# Nanobody replacements against the molybdopterin synthase sulfur carrier subunit

Target, the molybdopterin synthase sulfur carrier subunit: MSINVLFFARYSEAVGWDSLEVEGDFATVEDLRKTLAADPGFEVLNETSLMCARNQELCNLDEPLQAGDEVAFFPPVTGG

Starting nanobody, numbered sequentially along its chain: QVQLQESGGGLVQAGGSLRLSCAASGRTDILRVVGWFRQAPGKEREFVAAIHTRFIPTKYVDSVKGRFTISRDNSKNTVYLEMNSLKPEDTAVYYCGALTRATGGMGRAEIWLYWGQGTQVTVSS

Modelled complex:
């Protein structure tokens, strides 16, 4: 299945891309996160504070995925 | 040890097309990003495009968007830069570069770990 992945804020700066397309078998957002985080340069996705959204709705890492879904990863917003 | 070899440069008229190749050899399994820079005489190397070797992201400098396409063939350990609608300002030596990890700051030539010898592209008006 193909998943469109977005990175925001410092996550996009860390990995060097705003978006990418990932091909694989992913049952949940966590499966996708683990696959990406294991690749050199994507270790920022191991942060315990990581937030995610599926198709523009906030979700937990156990959220089920379907082909063509859009998943965003981003850090929490902190007040100034 | 990684070796990069560019090919496909040459002389072309404005509006024409060329395809550059970057063949990687040696420990190619450690590569994660391959990209192209170019250098005109008297100028610094400037970022052109990059591609990830495992995922489907590409990145381009604004001046080549819509005209250049970066792609890869992992079975041949080769990255391509397809250059269309060439302009005289595209004239430069084109260098292939590589990184062992995804990272920001790809426009900075000094962070790239491996380089080819360069291939000349000349676009006449």
């Amino acid at each position: 299945m193909s998943i469109n992945v977005l990175f925001f804020a410092r996550y996009s700066e860390a990995v060097g891309w705003d978006s990418l397309e990932v091909e694989g078998d992913f049952a949940t957002v966590e499966d996708l996160r683990k696959t990406l985080a294991a690749d050199p340069g994507f270790e920022v996705l191991n942060e315990t504070s990581l937030m995610c959204a599926r198709n523009q709705e906030l979700c937990n890492l156990d959220e089920p995925l379907q082909a063509g879904d859009e998943v965003a990863f981003f850090p929490p917003v902190t007040g100034g | 040890q990684v070796q990069l070899q560019e090919s496909g440069g040459g002389l072309v008229q404005a509006g024409g097309s060329l395809r550059l190749s970057c063949a990687a050899s040696g420990r190619t399994d450690i590569l994660r990003v391959v990209g192209w820079f170019r250098q005109a005489p008297g100028k610094e190397r400037e970022f052109v495009a990059a591609i990830h070797t495992r995922f489907i992201p590409t990145k381009y400098v604004d001046s080549v968007k819509g005209r250049f396409t970066i792609s890869r063939d992992n079975s041949k350990n080769t990255v391509y830069l397809e250059m269309n609608s060439l302009k005289p300002e595209d004239t430069a030596v084109y260098y292939c570069g590589a990184l062992t990890r995804a990272t920001g700051g790809m426009g900075r030539a000094e962070i790239w770990l491996y380089w080819g010898q360069g291939t000349q592209v000349t676009v006449s008006s």

Every structure and binding outcome described here was predicted by computation, not measured.

## 1. Phe55→Leu

The Phe55→Leu variant's predicted engagement with the target weakened relative to the starting design, which remained the current lead. In the binder's CDR2, Phe55 packed against target Leu20, Val22, Leu36, Asp39 and Phe42, a mostly hydrophobic patch. Leucine reached only Leu36 and Phe42, suggesting that it was too small to cover the same surface.

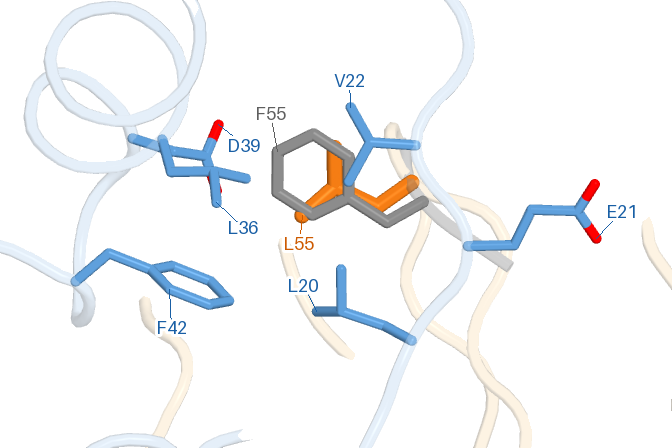
Phe55→Leu, with the old side chain gray, the new one orange, and target Leu20, Glu21, Val22, Leu36, Asp39 and Phe42 blue. The close-ups each come from a single predicted structure, whose polar contacts are dashed; the text counts only contacts that most of the models share.

## 2. Phe55→Gly

The model suggested that Phe55→Gly left affinity far lower than the current lead's. Glycine has no side chain to offer the patch that the ring had covered, and the variant could not be placed reliably on the target. Phe55 therefore appeared to anchor the interface.

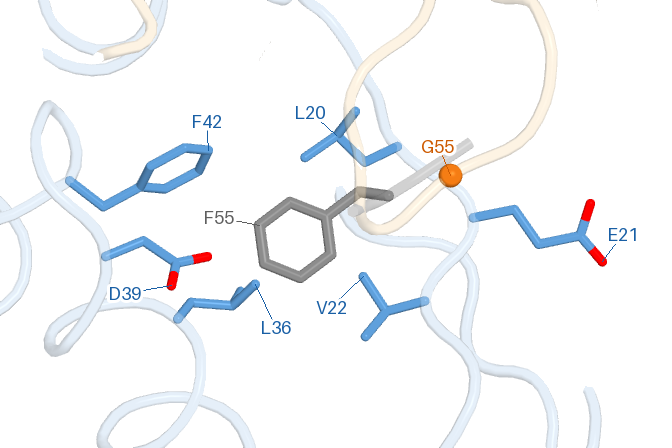
Phe55→Gly beside target Leu20, Glu21, Val22, Leu36, Asp39 and Phe42.

## 3. Phe55→Val

The Phe55→Val variant, set against the current lead, was a weaker predicted binder. Of the target residues that phenylalanine had touched, valine kept only Leu20. As with leucine, hydrophobic character seemed insufficient without the ring's reach.

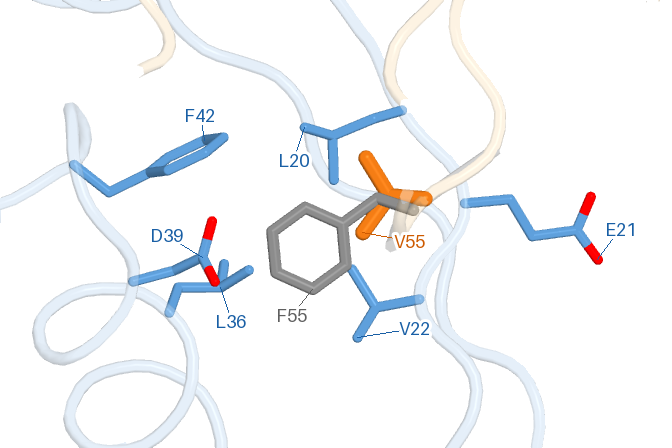
Phe55→Val with target Leu20, Glu21, Val22, Leu36, Asp39 and Phe42.

## 4. His52→Asp

For predicted binding, His52→Asp was highly detrimental. His52 in CDR2 had rested against target Trp17, whereas aspartate made no lasting contact and the pose shifted. Binder Arg32, Val33 and Phe55 lost their packing on target Pro40, Trp17 and Leu20, respectively.

In the new pose, binder Phe55 formed a backbone hydrogen bond with target Glu23, Ile56 met Leu20, and Pro57 met Glu21, but these did not compensate. A short carboxylate was probably a poor partner for the tryptophan ring and for this acidic target.

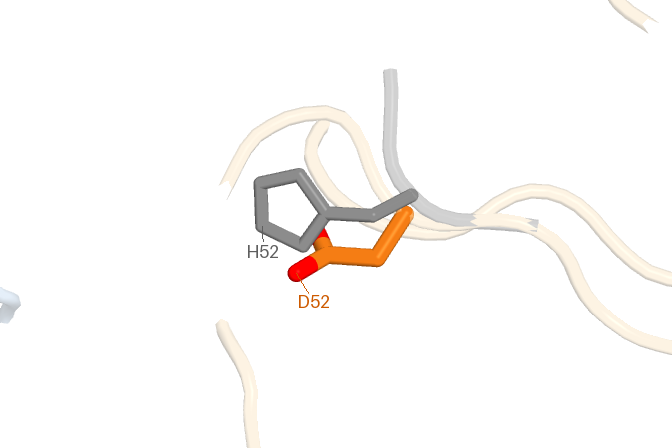
His52→Asp, with the old binder laid onto the new pose and no target residue close enough to draw.

## 5. Phe55→Arg

The binder was altered by Phe55→Arg, and its modelled grip was thereby greatly loosened. No dependable pose emerged. Although arginine is large and target Asp39 lay nearby, a flexible, charged side chain apparently could not substitute for a ring on this largely nonpolar patch.

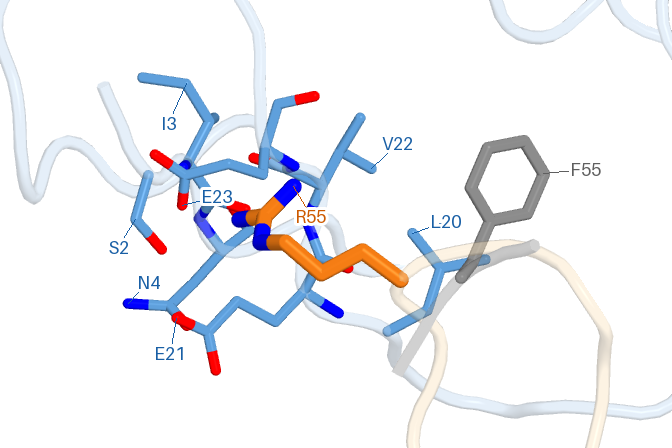
Phe55→Arg, laid onto the earlier design's pose, with target Ser2, Ile3, Asn4 and Leu20 through Glu23.

## 6. Ile56→Val

The Ile56→Val variant's predicted engagement intensified, and it became the current lead. Ile56 in CDR2 had packed against Glu21 on a target strand and shared a backbone hydrogen bond with it. Valine, which keeps the β-branching but is a carbon shorter, showed no consistent target contact in this design. The contacts thus did not explain the gain.

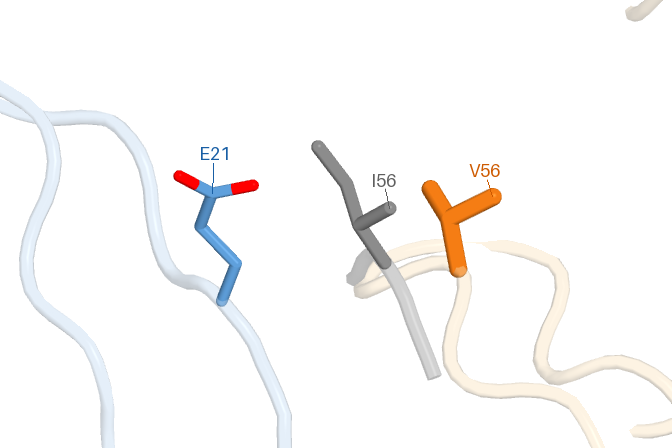
Ile56→Val next to target Glu21.

## 7. Lys59→Tyr

The model suggested that Lys59→Tyr left affinity far below that of the current lead. Lys59 in CDR2 had hydrogen-bonded to the backbone of target Gly16. Tyrosine instead packed against the adjacent Trp17, and binder His52 gained a hydrogen bond to target Asp39. The lysine's flexible reach and charged donor group may have suited this loop better than another ring.

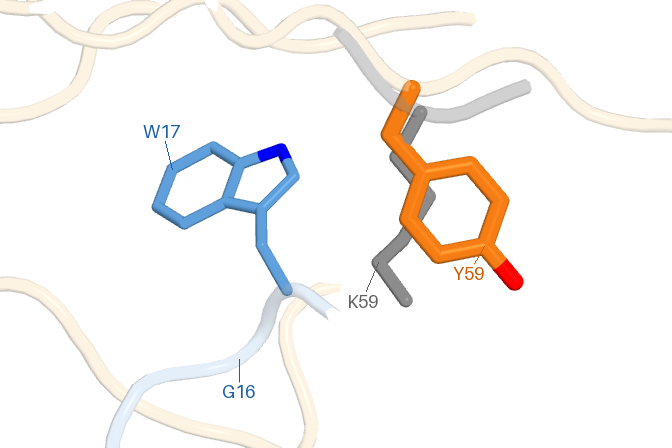
Lys59→Tyr with target Gly16 and Trp17.

## 8. Pro57→Val

The Pro57→Val variant, set against the current lead, was a stronger predicted binder and took its place, carrying Val56 with it. Both proline and valine at this CDR2 position packed against target Trp17 and Leu20, so no new partner accounted for the improvement. Valine may have fitted that hydrophobic surface more closely, or freed the backbone from proline's constraint.

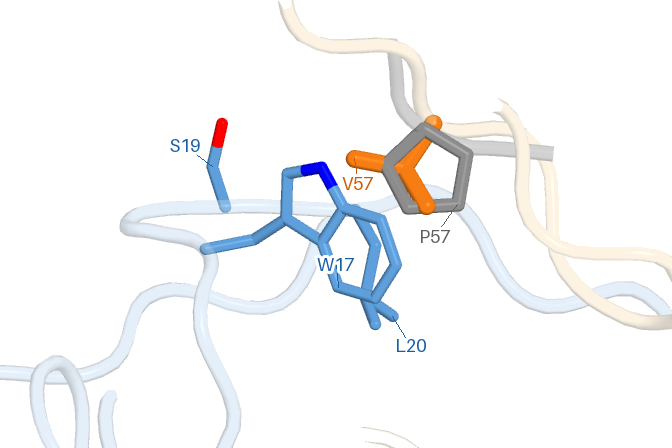
Pro57→Val near target Trp17, Ser19 and Leu20.

## 9. Asp29→Ser

For predicted binding, Asp29→Ser was essentially neutral, and the current lead was retained. Neither side chain at this CDR1 position made a persistent target contact. Removing a negative charge away from the interface brought no evident benefit, even against an acidic target.

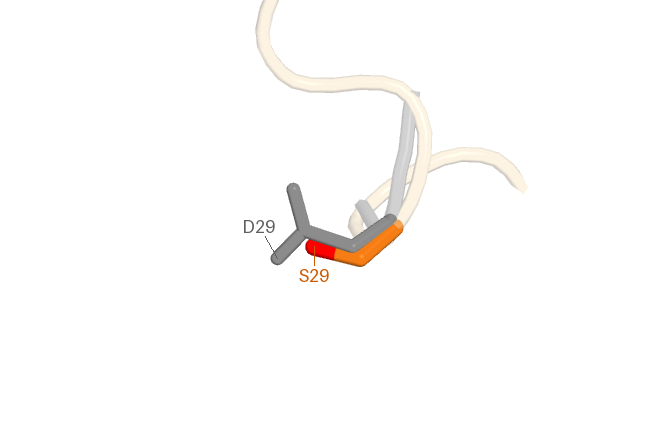
Asp29→Ser, with no target residue near enough to appear.

## 10. Ile111→Val

The binder was altered by Ile111→Val, and its modelled grip stayed about the same, so the replacement was not kept. Neither residue at this CDR3 position engaged the target consistently. Elsewhere, binder His52 gained a hydrogen bond to target Asp39, while binder Thr103 lost its backbone hydrogen bond to target Val15, with little net effect.

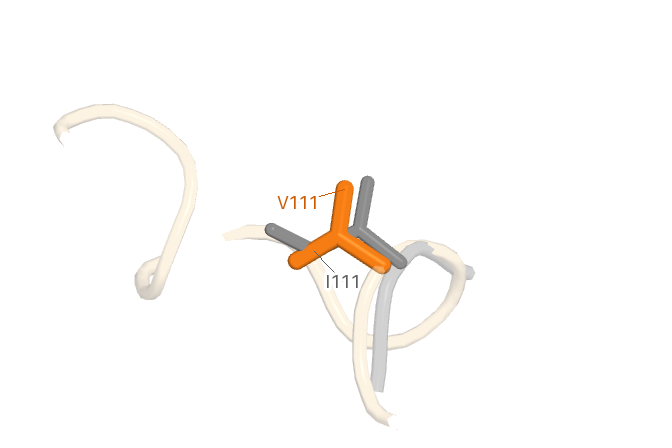
Ile111→Val, with no target residue within drawing range.

## 11. Arg54→Lys

The Arg54→Lys variant's predicted engagement remained roughly steady, and the current lead stood. Arg54 in CDR2 had formed a salt bridge with target Asp39 in the starting design but only grazed it in the current lead. Lysine restored the bridge without a clear gain, suggesting that this ion pair contributed little.

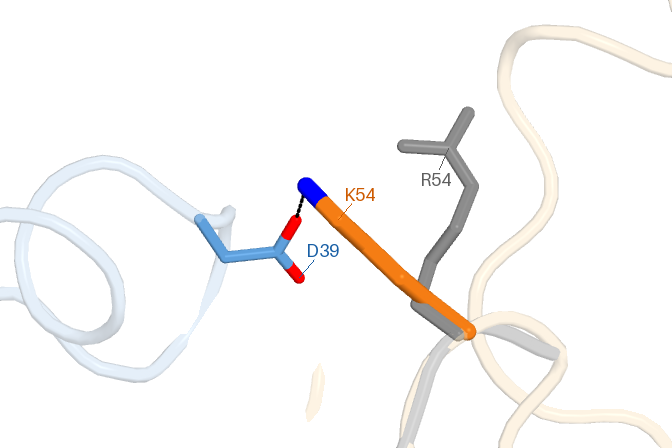
Arg54→Lys beside target Asp39.

## 12. Arg32→Lys

The model suggested that Arg32→Lys left affinity about where it was, and arginine was retained. Arg32 in CDR1 formed a salt bridge with target Asp39 and packed against Pro40. Lysine lost the bridge but kept the packing, so a long, positively charged side chain seemed sufficient here.

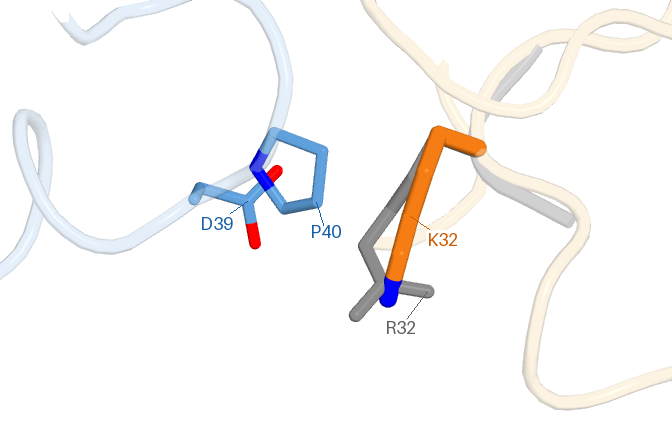
Arg32→Lys with target Asp39 and Pro40.

## 13. Met106→Leu

The Met106→Leu variant was predicted to bind about as well as the current lead and was not adopted. Met106 in CDR3 lay against target Gly16 and Trp17, while leucine touched only Trp17. Either hydrophobic side chain appeared adequate against the tryptophan, and the glycine contact seemed dispensable.

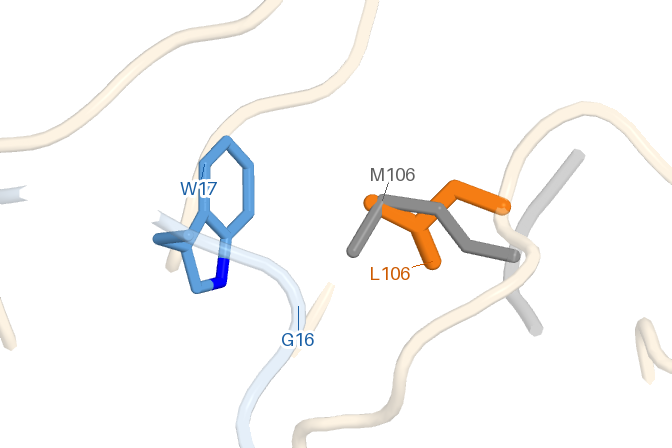
Met106→Leu alongside target Gly16 and Trp17.

## 14. Arg32→Asn

For predicted binding, Arg32→Asn was detrimental relative to the current lead. Asparagine hydrogen-bonded to target Asp39, as did binder His52, but arginine's salt bridge and its packing on Pro40 were gone. Because lysine had given up the bridge harmlessly, the cost more likely came from losing the Pro40 contact, the positive charge, or both.

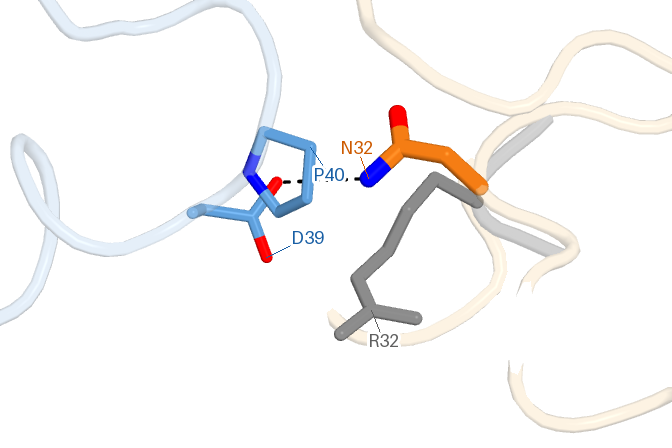
Arg32→Asn near target Asp39 and Pro40.

## 15. Ala102→Tyr

The binder was altered by Ala102→Tyr, and its modelled grip was thereby loosened sharply. Ala102 in CDR3 had formed a backbone hydrogen bond with target Pro40 and nestled against Gly41 and Phe42. Tyrosine lost these contacts and lay against target Val15 and Gly16 instead.

Binder Arg101 also lost its packing on target Gly41, while binder Lys59 and Thr103 lost their hydrogen bonds to the backbones of Gly16 and Val15. Binder His52 gained one to target Asp39. The ring was probably too bulky for a site where the chains approached so closely.

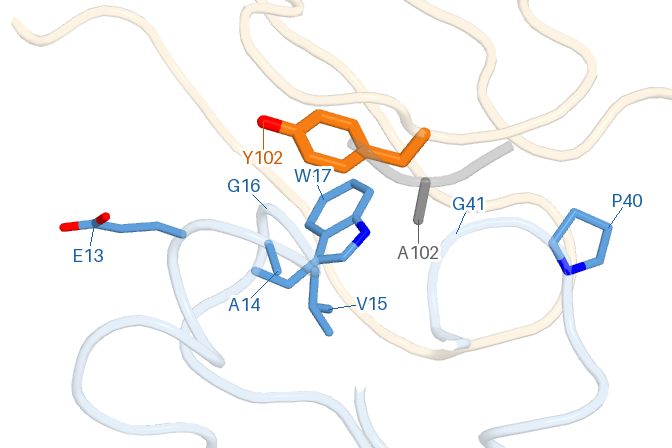
Ala102→Tyr among target Glu13 through Trp17, Pro40 and Gly41.

## 16. Phe55→Ser

The Phe55→Ser variant's predicted engagement fell far below the current lead's. As with glycine and arginine, no reliable binding position was found. Small and polar, serine presumably offered neither the size nor the nonpolar surface needed to span target Leu20, Val22, Leu36 and Phe42.

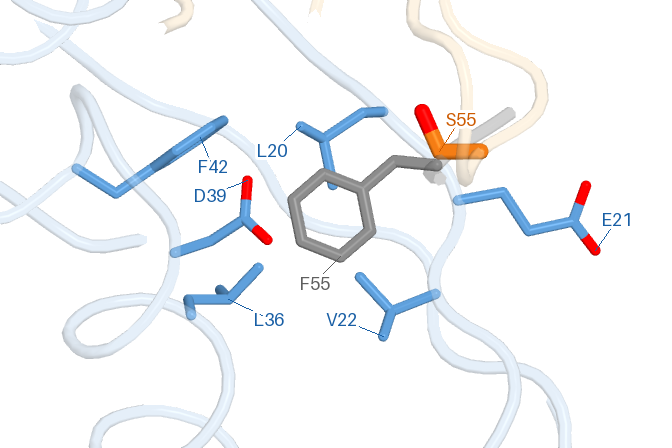
Phe55→Ser, laid onto the earlier design's pose, with target Leu20, Glu21, Val22, Leu36, Asp39 and Phe42.

## 17. Gly107→Leu

The model suggested that Gly107→Leu left affinity essentially unchanged, and glycine was kept. Neither residue made a sustained target contact. This CDR3 position tolerated added bulk, probably because it lay clear of the binding surface.

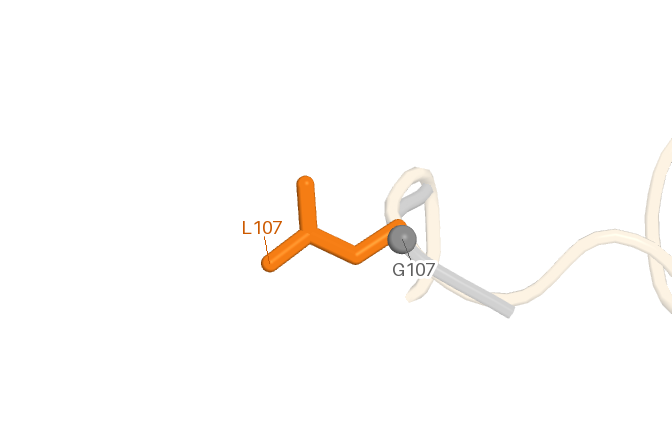
Gly107→Leu, with no target residue close enough to show.

## 18. Val57→Ile

The Val57→Ile variant, set against the current lead, was a weaker predicted binder and was not adopted. Isoleucine kept valine's packing on target Trp17 and Leu20 and also reached Ser19, while binder His52 gained a hydrogen bond to target Asp39. The added contacts did not explain the decline, although the extra carbon may have crowded the target strand.

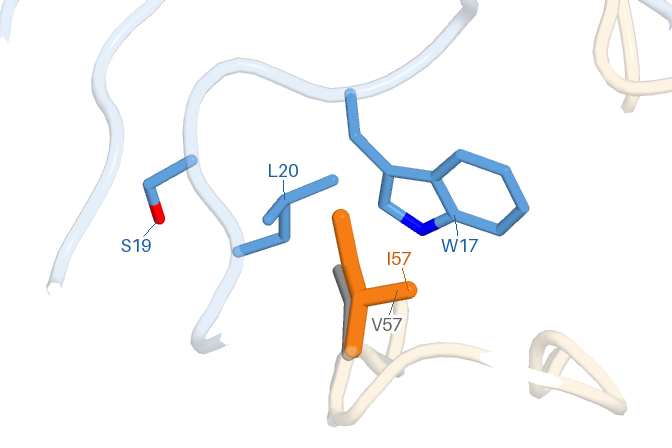
Val57→Ile with target Trp17, Ser19 and Leu20.

## The best design

The best design carried Ile56→Val + Pro57→Val and was predicted to bind far better than the starting nanobody, with a confidently modelled interface. In that complex, binder Val56 did pack against target Glu21 and share a backbone hydrogen bond with it. Binder Thr58 hydrogen-bonded through its backbone to target Trp17, which Lys59 also touched.

Final sequence: QVQLQESGGGLVQAGGSLRLSCAASGRTDILRVVGWFRQAPGKEREFVAAIHTRFVVTKYVDSVKGRFTISRDNSKNTVYLEMNSLKPEDTAVYYCGALTRATGGMGRAEIWLYWGQGTQVTVSS

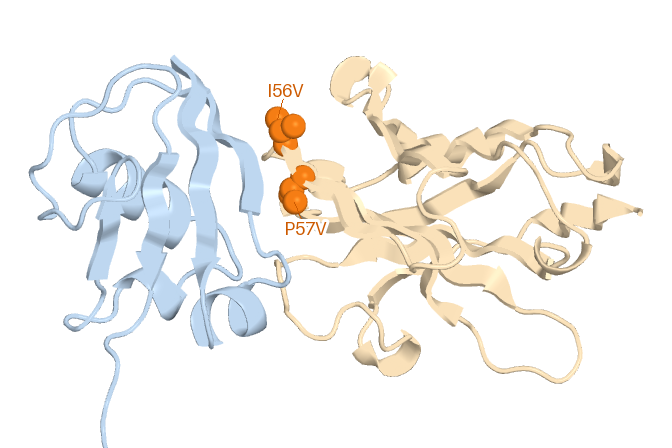
The whole final complex, with the target pale blue, the binder pale orange, and side chains differing from the start as orange spheres.

## What the predictions favored

The predictions favored a large aromatic anchor at binder position 55, covering target Leu20, Val22, Leu36 and Phe42. Every smaller, polar or charged replacement tried there fared worse than phenylalanine. Beside it, valine was preferred to isoleucine at position 56, and to both proline and isoleucine at 57.

Target Trp17 was a second focus, contacted by binder Val33, His52, Val57, Lys59 and Met106. The models favored histidine over aspartate at 52 and lysine over tyrosine at 59, while accepting methionine or leucine at 106. Binder position 32 called for a long, basic side chain against target Pro40, although salt bridges to Asp39 appeared optional.

In CDR3, residues 102 to 104 hydrogen-bonded backbone to backbone with target Pro40, Val15, Ala14 and Glu13, and small alanine suited 102 far better than tyrosine. Binder Arg101 paired with target Glu43 but was never varied. Replacements away from the target, at 29, 107 and 111, changed little. Overall, the predictions argued against shrinking the anchor, placing an acid beside Trp17, or adding bulk where the fit was already close.